The target is a Holliday junction resolvase RusA-like endonuclease from Phyllobacteriaceae.

Target sequence: MTTVRIDLPFPPSVHGLYRGGRWRGDISPEYKAWRDHAGLMLNRQSAPSFDGPVRAFIRFVPPDNRKRDGDNYVKAIFDLLVSHGVIKADDRSILVSHYVEWETDGPPCTVVIQPADDDTWQPIGDAITRVMAAIPMPQRKSA

Starting nanobody binder, numbered sequentially like the target: EVQLVESGGGLVQAGGSLRLSCVASGIISRYSFLAWYRQPPGNERDWVATIYSGDTLYADSVKGRFTVSRDNAKNTLYLQMNSLEPEDTATYYCWDLYRNIWGQGTLVTVSS

Predicted complex (target, then binder):
Amino acid sequence: MTTVRIDLPFPPSVHGLYRGGRWRGDISPEYKAWRDHAGLMLNRQSAPSFDGPVRAFIRFVPPDNRKRDGDNYVKAIFDLLVSHGVIKADDRSILVSHYVEWETDGPPCTVVIQPADDDTWQPIGDAITRVMAAIPMPQRKSA
Amino acid sequence: EVQLVESGGGLVQAGGSLRLSCVASGIISRYSFLAWYRQPPGNERDWVATIYSGDTLYADSVKGRFTVSRDNAKNTLYLQMNSLEPEDTATYYCWDLYRNIWGQGTLVTVSS
């Protein structure tokens, strides 16, 4: 399986997935609409299924200049990919890594998925490993 | 900051027609899913219809009776409602999914 690009609508924040909180089972209208429409876009793009571990790249183009924490916007995306069988799970055994980038122009949400062992990532992974090896472990300081 | 304003609601007899409009105060992104929702008295807000890049989707209860459309030059979303039934009575809202903004709603009352 090679690299795949998927375009999606801009997702709701993790804080906006449920109304009424807790276990009521009330999916917010925003999340329900997004999920239904994103699923339509997935089907129209003939998104394939990955059998093994993957890495994901996500580019967001937000609708405005409000500050946003990227971690709050990926949950809906990965839940969608799992529920449609594009990836088997969103735990670390399958979703090895993901990268989030914010841009000012272009499609609202672009997801790029590739096998975790794809050689495109090898140079980046090697660079990260070198940086980690060169940075000493933080040491406890005397108070 | 974009605002959405619905209009065209009112009182109509069963079998009648209405056209709702939703005007945006700014440019609506071509990437936006634009939707109509309705909230019947005392009930939850229900999805009615959506338009995205020429594709349209309808709730089963309105298929064949309602038509959603948009005019990009006027930043306006439309809902043409035909063969209205008393159960269509509701406050109708437009929603821009990309910006996650709602209009204030317009009341449609369908009498027997």
């Amino acid at each position: 399986m090679t690299t795949v690009r998927i375009d999606l609508p801009f997702p709701p924040s993790v804080h906006g997935l449920y109304r009424g909180g807790r276990w009521r089972g009330d999916i917010s209208p925003e999340y329900k609409a997004w999920r239904d429409h994103a699923g339509l876009m997935l089907n129209r793009q003939s998104a394939p299924s990955f059998d093994g571990p993957v890495r994901a790249f996500i580019r967001f183009v937000p609708p405005d200049n409000r500050k946003r924490d990227g971690d709050n916007y990926v949950k809906a995306i990965f839940d969608l990919l799992v529920s449609h069988g594009v990836i088997k799970a969103d735990d670390r055994s399958i979703l090895v890594s993901h990268y989030v980038e914010w841009e000012t122009d272009g499609p609202p949400c672009t997801v790029v998925i590739q096998p975790a062992d794809d050689d495109t990532w090898q140079p980046i992974g090697d660079a990260i490993t070198r940086v980690m090896a060169a940075i000493p472990m933080p040491q406890r300081k005397s108070a | 900051e974009v605002q959405l304003v619905e209009s065209g609601g009112g009182l109509v007899q069963a079998g009648g027609s209405l056209r709702l409009s939703c005007v945006a105060s700014g440019i609506i992104s071509r990437y936006s899913f634009l939707a109509w929702y309705r909230q019947p008295p005392g009930n939850e807000r229900d999805w009615v219809a959506t338009i995205y890049s020429g594709d349209t989707l309808y709730a089963d209860s309105v298929k064949g009776r309602f038509t959603v459309s948009r005019d990009n030059a006027k930043n306006t979303l439309y809902l043409q409602m035909n063969s209205l039934e008393p159960e269509d009575t509701a406050t109708y809202y437009c929603w821009d999914l990309y910006r996650n903004i709602w209009g204030q709603g317009t009341l449609v009352t369908v009498s027997s």

All structures and binding effects here are computed rather than measured, and they may be mistaken.

## Round 1: position 53

Binder S53, in CDR2, has no lasting contact with the target. What does S53->L do?

It gives a better predicted binder, which becomes the template. L53 makes no lasting contact either. Elsewhere, binder Y98 gains target V61, while binder F33 leaves target P9 and binder T50 loses its hydrogen bond to target H37. These changes do not clearly explain the gain.

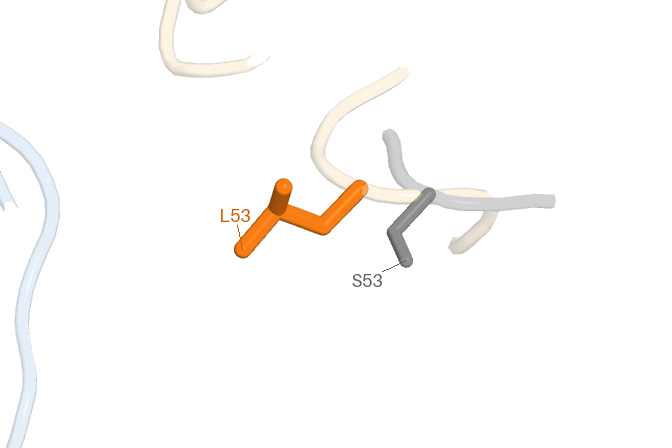
The S53->L site, with the old side chain gray and the new one orange; target residues, blue in these close-ups, are too distant to appear here. These views use one predicted model apiece and draw its polar contacts as dashes; a bond that most other predictions lack is treated as absent in the text.

## Round 2: positions 31 and 50

Binder Y31, in CDR1, lies against the target's G106, P107 and P108 loop, and T50, in CDR2, rests on target H37. How do Y31->H and T50->D fare together?

The result is a poorer predicted binder. D50 hydrogen-bonds to target H37, but H31 keeps only P108. A smaller ring may cover the loop less well, though either edit could be responsible.

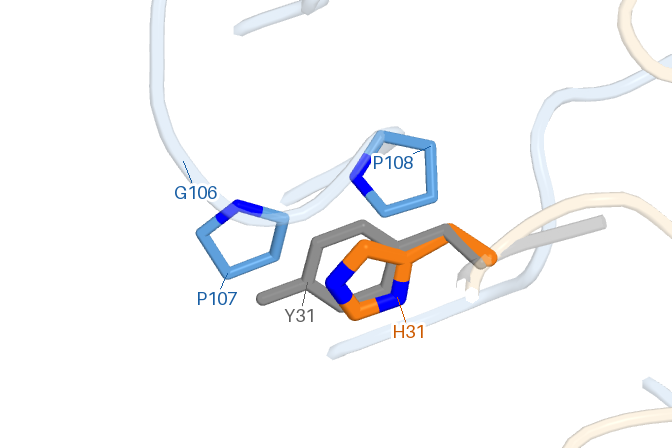
Y31->H beside target G106, P107 and P108.

## Round 3: position 98

Binder Y98, in CDR3, nestles among target F10, V61, P62, P63 and P108 and hydrogen-bonds to the V61 backbone. What follows from Y98->P?

This variant is a poorer predicted binder. P98 keeps F10 and P63 and gains a backbone hydrogen bond to target R68, but loses the rest. Proline probably lacks the reach to fill this largely nonpolar site, and it has no hydroxyl to offer the V61 backbone.

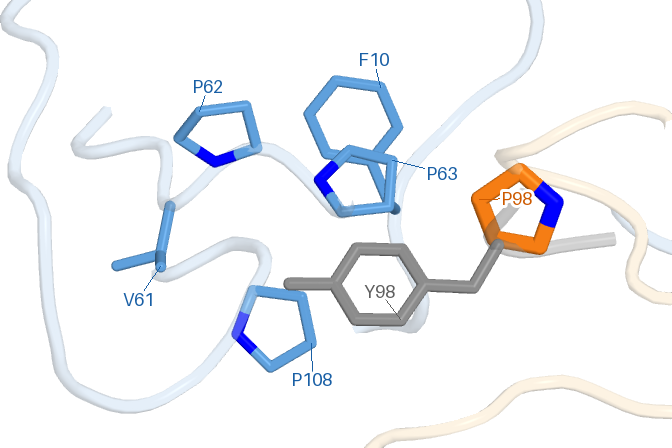
Y98->P with target F10, V61, P62, P63 and P108.

## Round 4: positions 52 and 56

In the binder's CDR2, Y52 sits against target P9, H37 and M41, while T56 grazes H37. What happens with Y52->R and T56->F?

Together they make a far poorer predicted binder, with no reliable placement on the target. Arginine may suit the mostly nonpolar patch badly, especially with target R44 nearby, but its effect cannot be separated from the added bulk of F56.

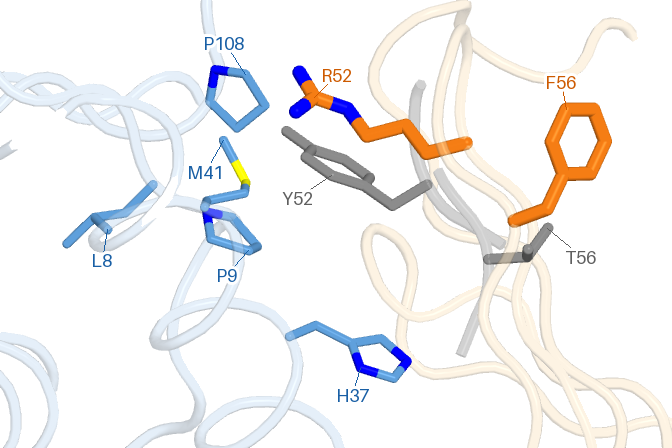
Y52->R and T56->F near target P9, H37 and M41.

## Round 5: position 55

Binder D55, in CDR2, lies against target R44 and forms a salt bridge with it. How does D55->G compare with the template?

It is a poorer predicted binder. G55 holds no lasting contact and the nanobody shifts, with binder F33 trading target A33 and W34 for P9 and M41. The charge pair probably helps hold CDR2 in position on the target helix.

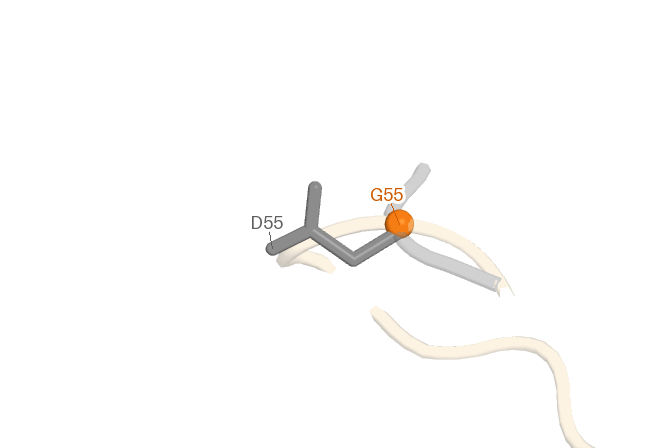
D55->G, with the old binder laid onto the new pose and no target residue near enough to draw.

## Round 6: positions 33 and 55

Binder F33, in CDR1, contacts target A33, W34 and H37, and binder D55 pairs with target R44. What comes of F33->L with D55->E?

The pair yields a better predicted binder, and both edits enter the template. L33 retains target W34 and H37. E55 keeps the salt bridge and adds a hydrogen bond from its backbone to H37, and binder T50 regains its own bond to H37. A smaller hydrophobic group and a longer acid may fit the helix more comfortably, but neither edit can be credited alone.

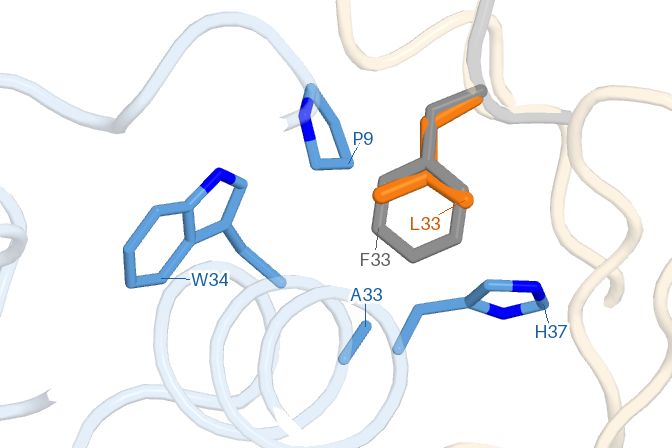
F33->L among target P9, A33, W34 and H37.

## Round 7: position 98

Binder Y98 now contacts target F10, P62, P63 and P108 and hydrogen-bonds to the backbone of V61 and P62. What is the effect of Y98->E?

A far poorer predicted binder results, and the complex cannot be modelled with confidence. Glutamate would place a charge among nonpolar rings and backbone carbonyls. As with proline, losing tyrosine's ring and hydroxyl probably matters, and the charge may add to the cost.

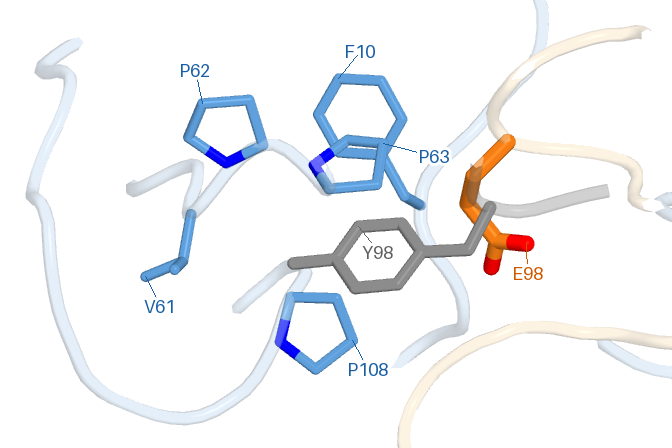
Y98->E with target F10, V61, P62, P63 and P108.

## Round 8: position 33

Binder L33 rests on target W34 and H37. Where does L33->Y leave the design?

It leaves a poorer predicted binder. Y33 touches target P9, H37 and M41 but not W34. The larger, more polar side chain seems to settle toward the patch that binder Y52 already occupies, which may be a less useful fit than leucine's.

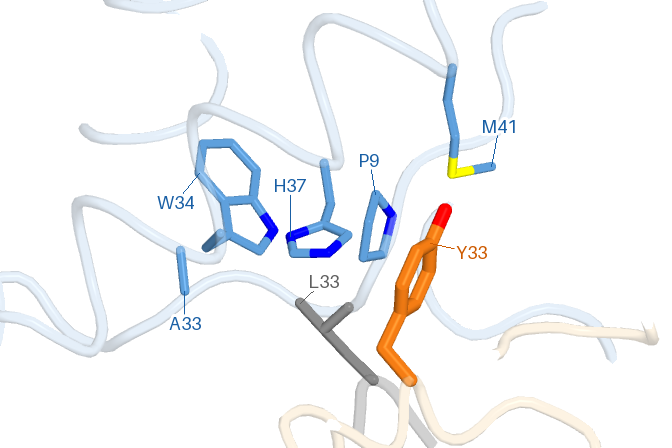
L33->Y among target P9, A33, W34, H37 and M41.

## Round 9: position 31

Binder Y31 still covers target G106, P107 and P108. How does Y31->K fare?

The variant is a far poorer predicted binder. K31 hydrogen-bonds to the G106 backbone and touches P108, but P107 is lost, and binder Y98 also leaves P108. Aromatic rings stack well on prolines, so the likely cost is the broad, flat face that neither lysine nor the smaller histidine fully replaces.

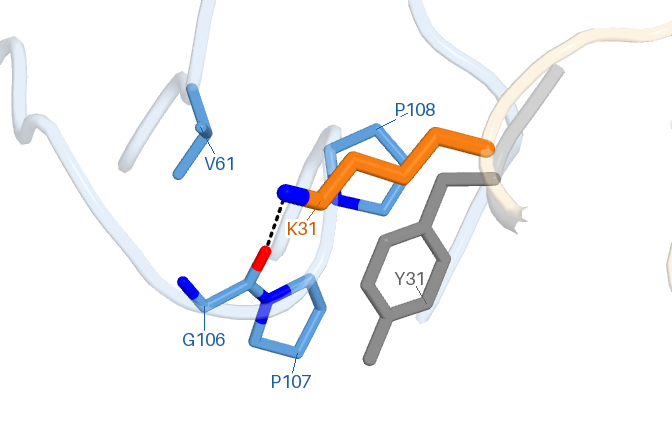
Y31->K near target V61, G106, P107 and P108.

## Round 10: position 95

Binder W95, in CDR3, leans on target E30. What does W95->H bring?

It brings a far better predicted binder, and H95 is carried forward in the template. H95 itself only brushes E30. The binder's framework Y37 gives up a hydrogen bond to the target P29 backbone but gains contact with target E30 and A33, and binder E44 forms a salt bridge with target R24. Removing the bulky tryptophan may let the framework settle closer to the target.

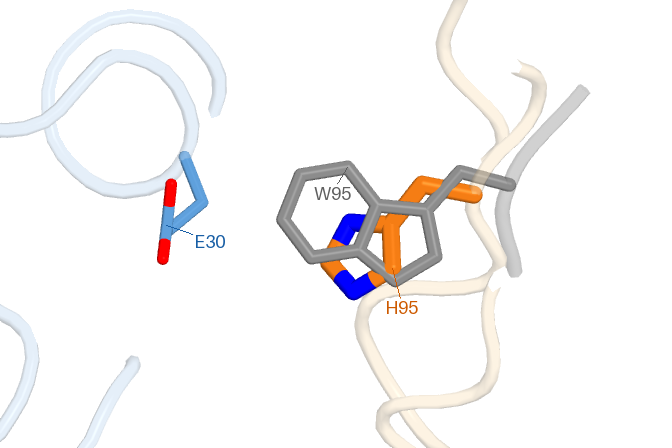
W95->H beside target E30.

## Round 11: positions 51 and 57

In the binder's CDR2, I51 just reaches target H37, and L57 lies against target D36 and H37. What do I51->P and L57->P do together?

They produce a far poorer predicted binder, for which no dependable docking emerges. Proline restricts the backbone and lacks an amide hydrogen, so either edit could distort the hairpin that presents CDR2 to the target helix.

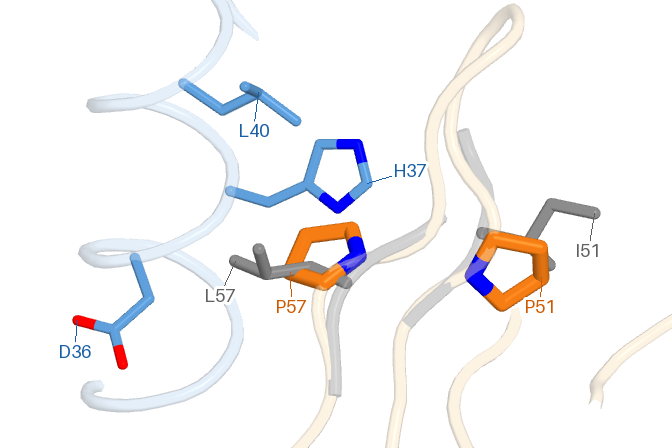
L57->P and I51->P near target D36, H37 and L40, with the variant laid onto the earlier design's pose.

## Round 12: position 52

Binder Y52 contacts target P9, H37 and M41. What happens with Y52->M?

This edit makes a far poorer predicted binder. M52 leaves that patch and only skims target R44. The nanobody moves, and binder Y37 swaps target P29 and E30 for H37. Together with the arginine variant, this suggests that the patch needs a rigid aromatic ring, which even a nonpolar flexible chain fails to replace.

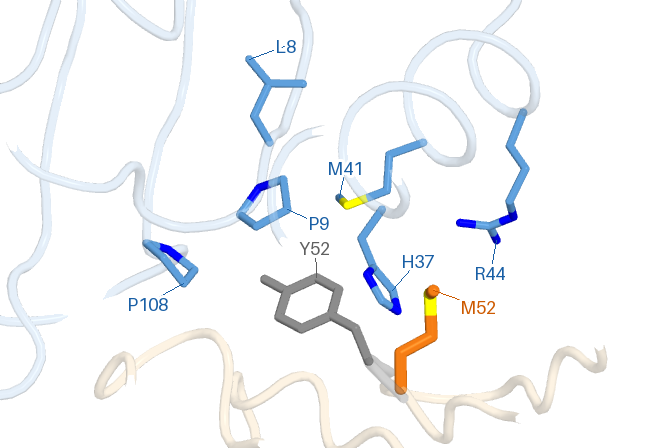
Y52->M near target P9, H37, M41 and R44.

## Round 13: position 50

Binder T50 touches target A33 and H37 and hydrogen-bonds to H37. How does T50->M compare?

It is a far poorer predicted binder. M50 touches the same residues without the hydrogen bond. The framework contacts also change: binder D46 switches its salt bridge from target R19 to K32, and binder E44 loses target R24. The missing hydroxyl and extra bulk probably both disturb the fit against the helix.

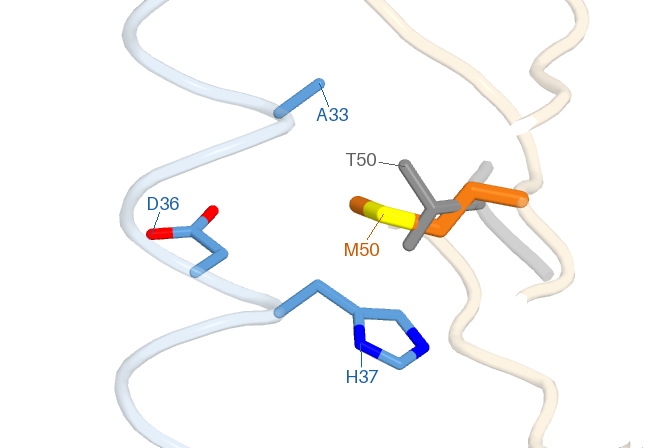
T50->M with target A33, D36 and H37.

## Round 14: positions 97 and 99

In the binder's CDR3, L97 rests on target W34, and R99 lightly touches target P63. What follows from L97->N with R99->L?

The variant is about as good a predicted binder as the template, which stays unchanged. N97 trades W34 for a hydrogen bond to the target F10 backbone. L99 settles on P63 and bonds through its backbone to target R66. Losses elsewhere, including the salt bridge from binder E44 to target R24, may cancel these gains.

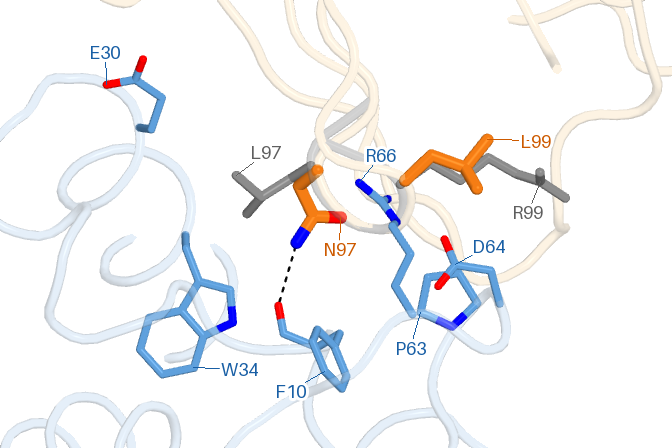
L97->N and R99->L near target F10, W34, P63 and R66.

## Round 15: position 56

Binder T56 makes only glancing contact with target H37 and L40. What does T56->V do?

It gives a poorer predicted binder. V56 still grazes H37, binder E55 gains a backbone hydrogen bond to it, and binder T50 no longer presses against it. Valine is close to threonine in shape, so the lost hydroxyl may matter, but the contacts offer no clear explanation.

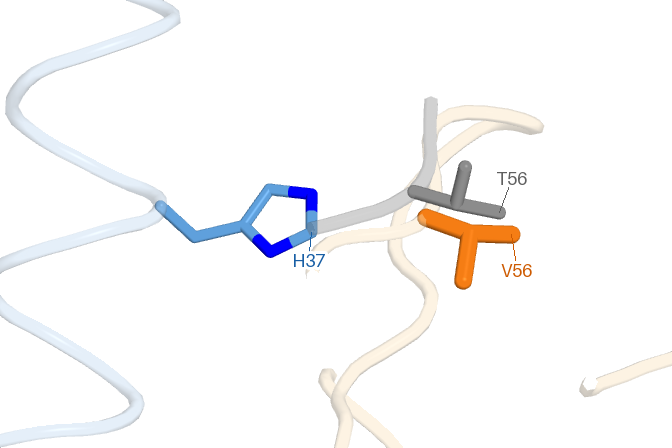
T56->V beside target H37.

## Round 16: position 50

In the template, binder T50 sits against target A33 and H37, hydrogen-bonding to the latter. What comes of T50->L?

A far poorer predicted binder results. Like methionine, L50 keeps both neighbors but cannot make the hydrogen bond. The binder's salt bridges to target R19 and R24 disappear again, and binder L33 loses H37. The site appears to prefer a small polar side chain, although the earlier paired edit leaves aspartate's suitability unsettled.

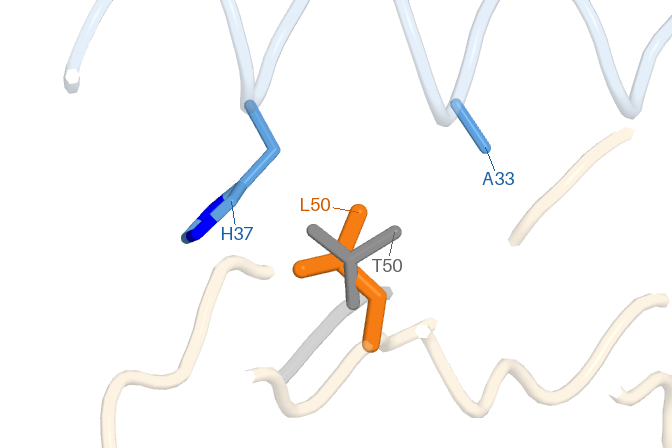
T50->L with target A33 and H37.

## What the predictions favor

The best design carries S53->L, F33->L, D55->E and W95->H. It is a far better predicted binder than the starting nanobody, and its interface is modelled with confidence.

Final sequence: EVQLVESGGGLVQAGGSLRLSCVASGIISRYSLLAWYRQPPGNERDWVATIYLGETLYADSVKGRFTVSRDNAKNTLYLQMNSLEPEDTATYYCHDLYRNIWGQGTLVTVSS

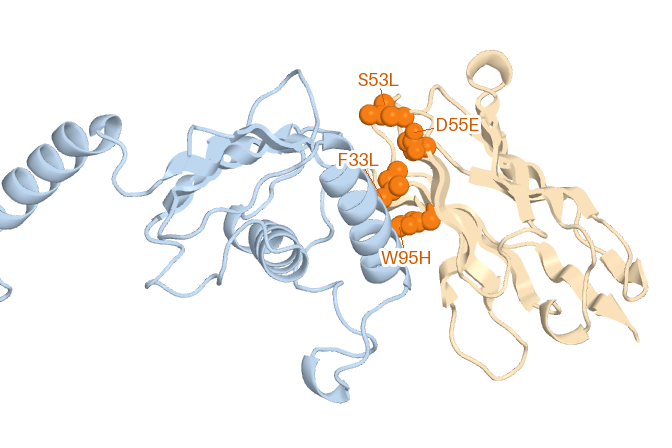
The final complex, with the target pale blue, the binder pale orange and the side chains that differ from the start as orange spheres.

The predictions favor tyrosines on the target's proline-rich surfaces. Binder Y31 covers target G106 to P108, and Y52 lies on target P9, H37 and M41. Binder Y98 fills the site lined by target F10, V61, P62, P63 and P108 while hydrogen-bonding to its backbone.

Along the target helix, they favor modest size and well-placed polar groups: leucine over tyrosine at binder position 33 against target W34 and H37, threonine at 50 to bond with H37, and an acid at 55 to pair with target R44. Histidine in place of tryptophan at 95 gives the largest predicted gain, perhaps by making room for the framework. There, binder Y37 meets target P29, E30 and A33, and binder E44 and D46 pair with target R19, with E44 also reaching R24, though no round edits these residues. Leucine at binder position 53 and threonine at 56 are also preferred, for unclear reasons.

The predictions argue against replacing those tyrosines with charged or flexible side chains, putting larger hydrophobic groups at 50, removing the acid at 55, or introducing prolines at 98 or together at 51 and 57.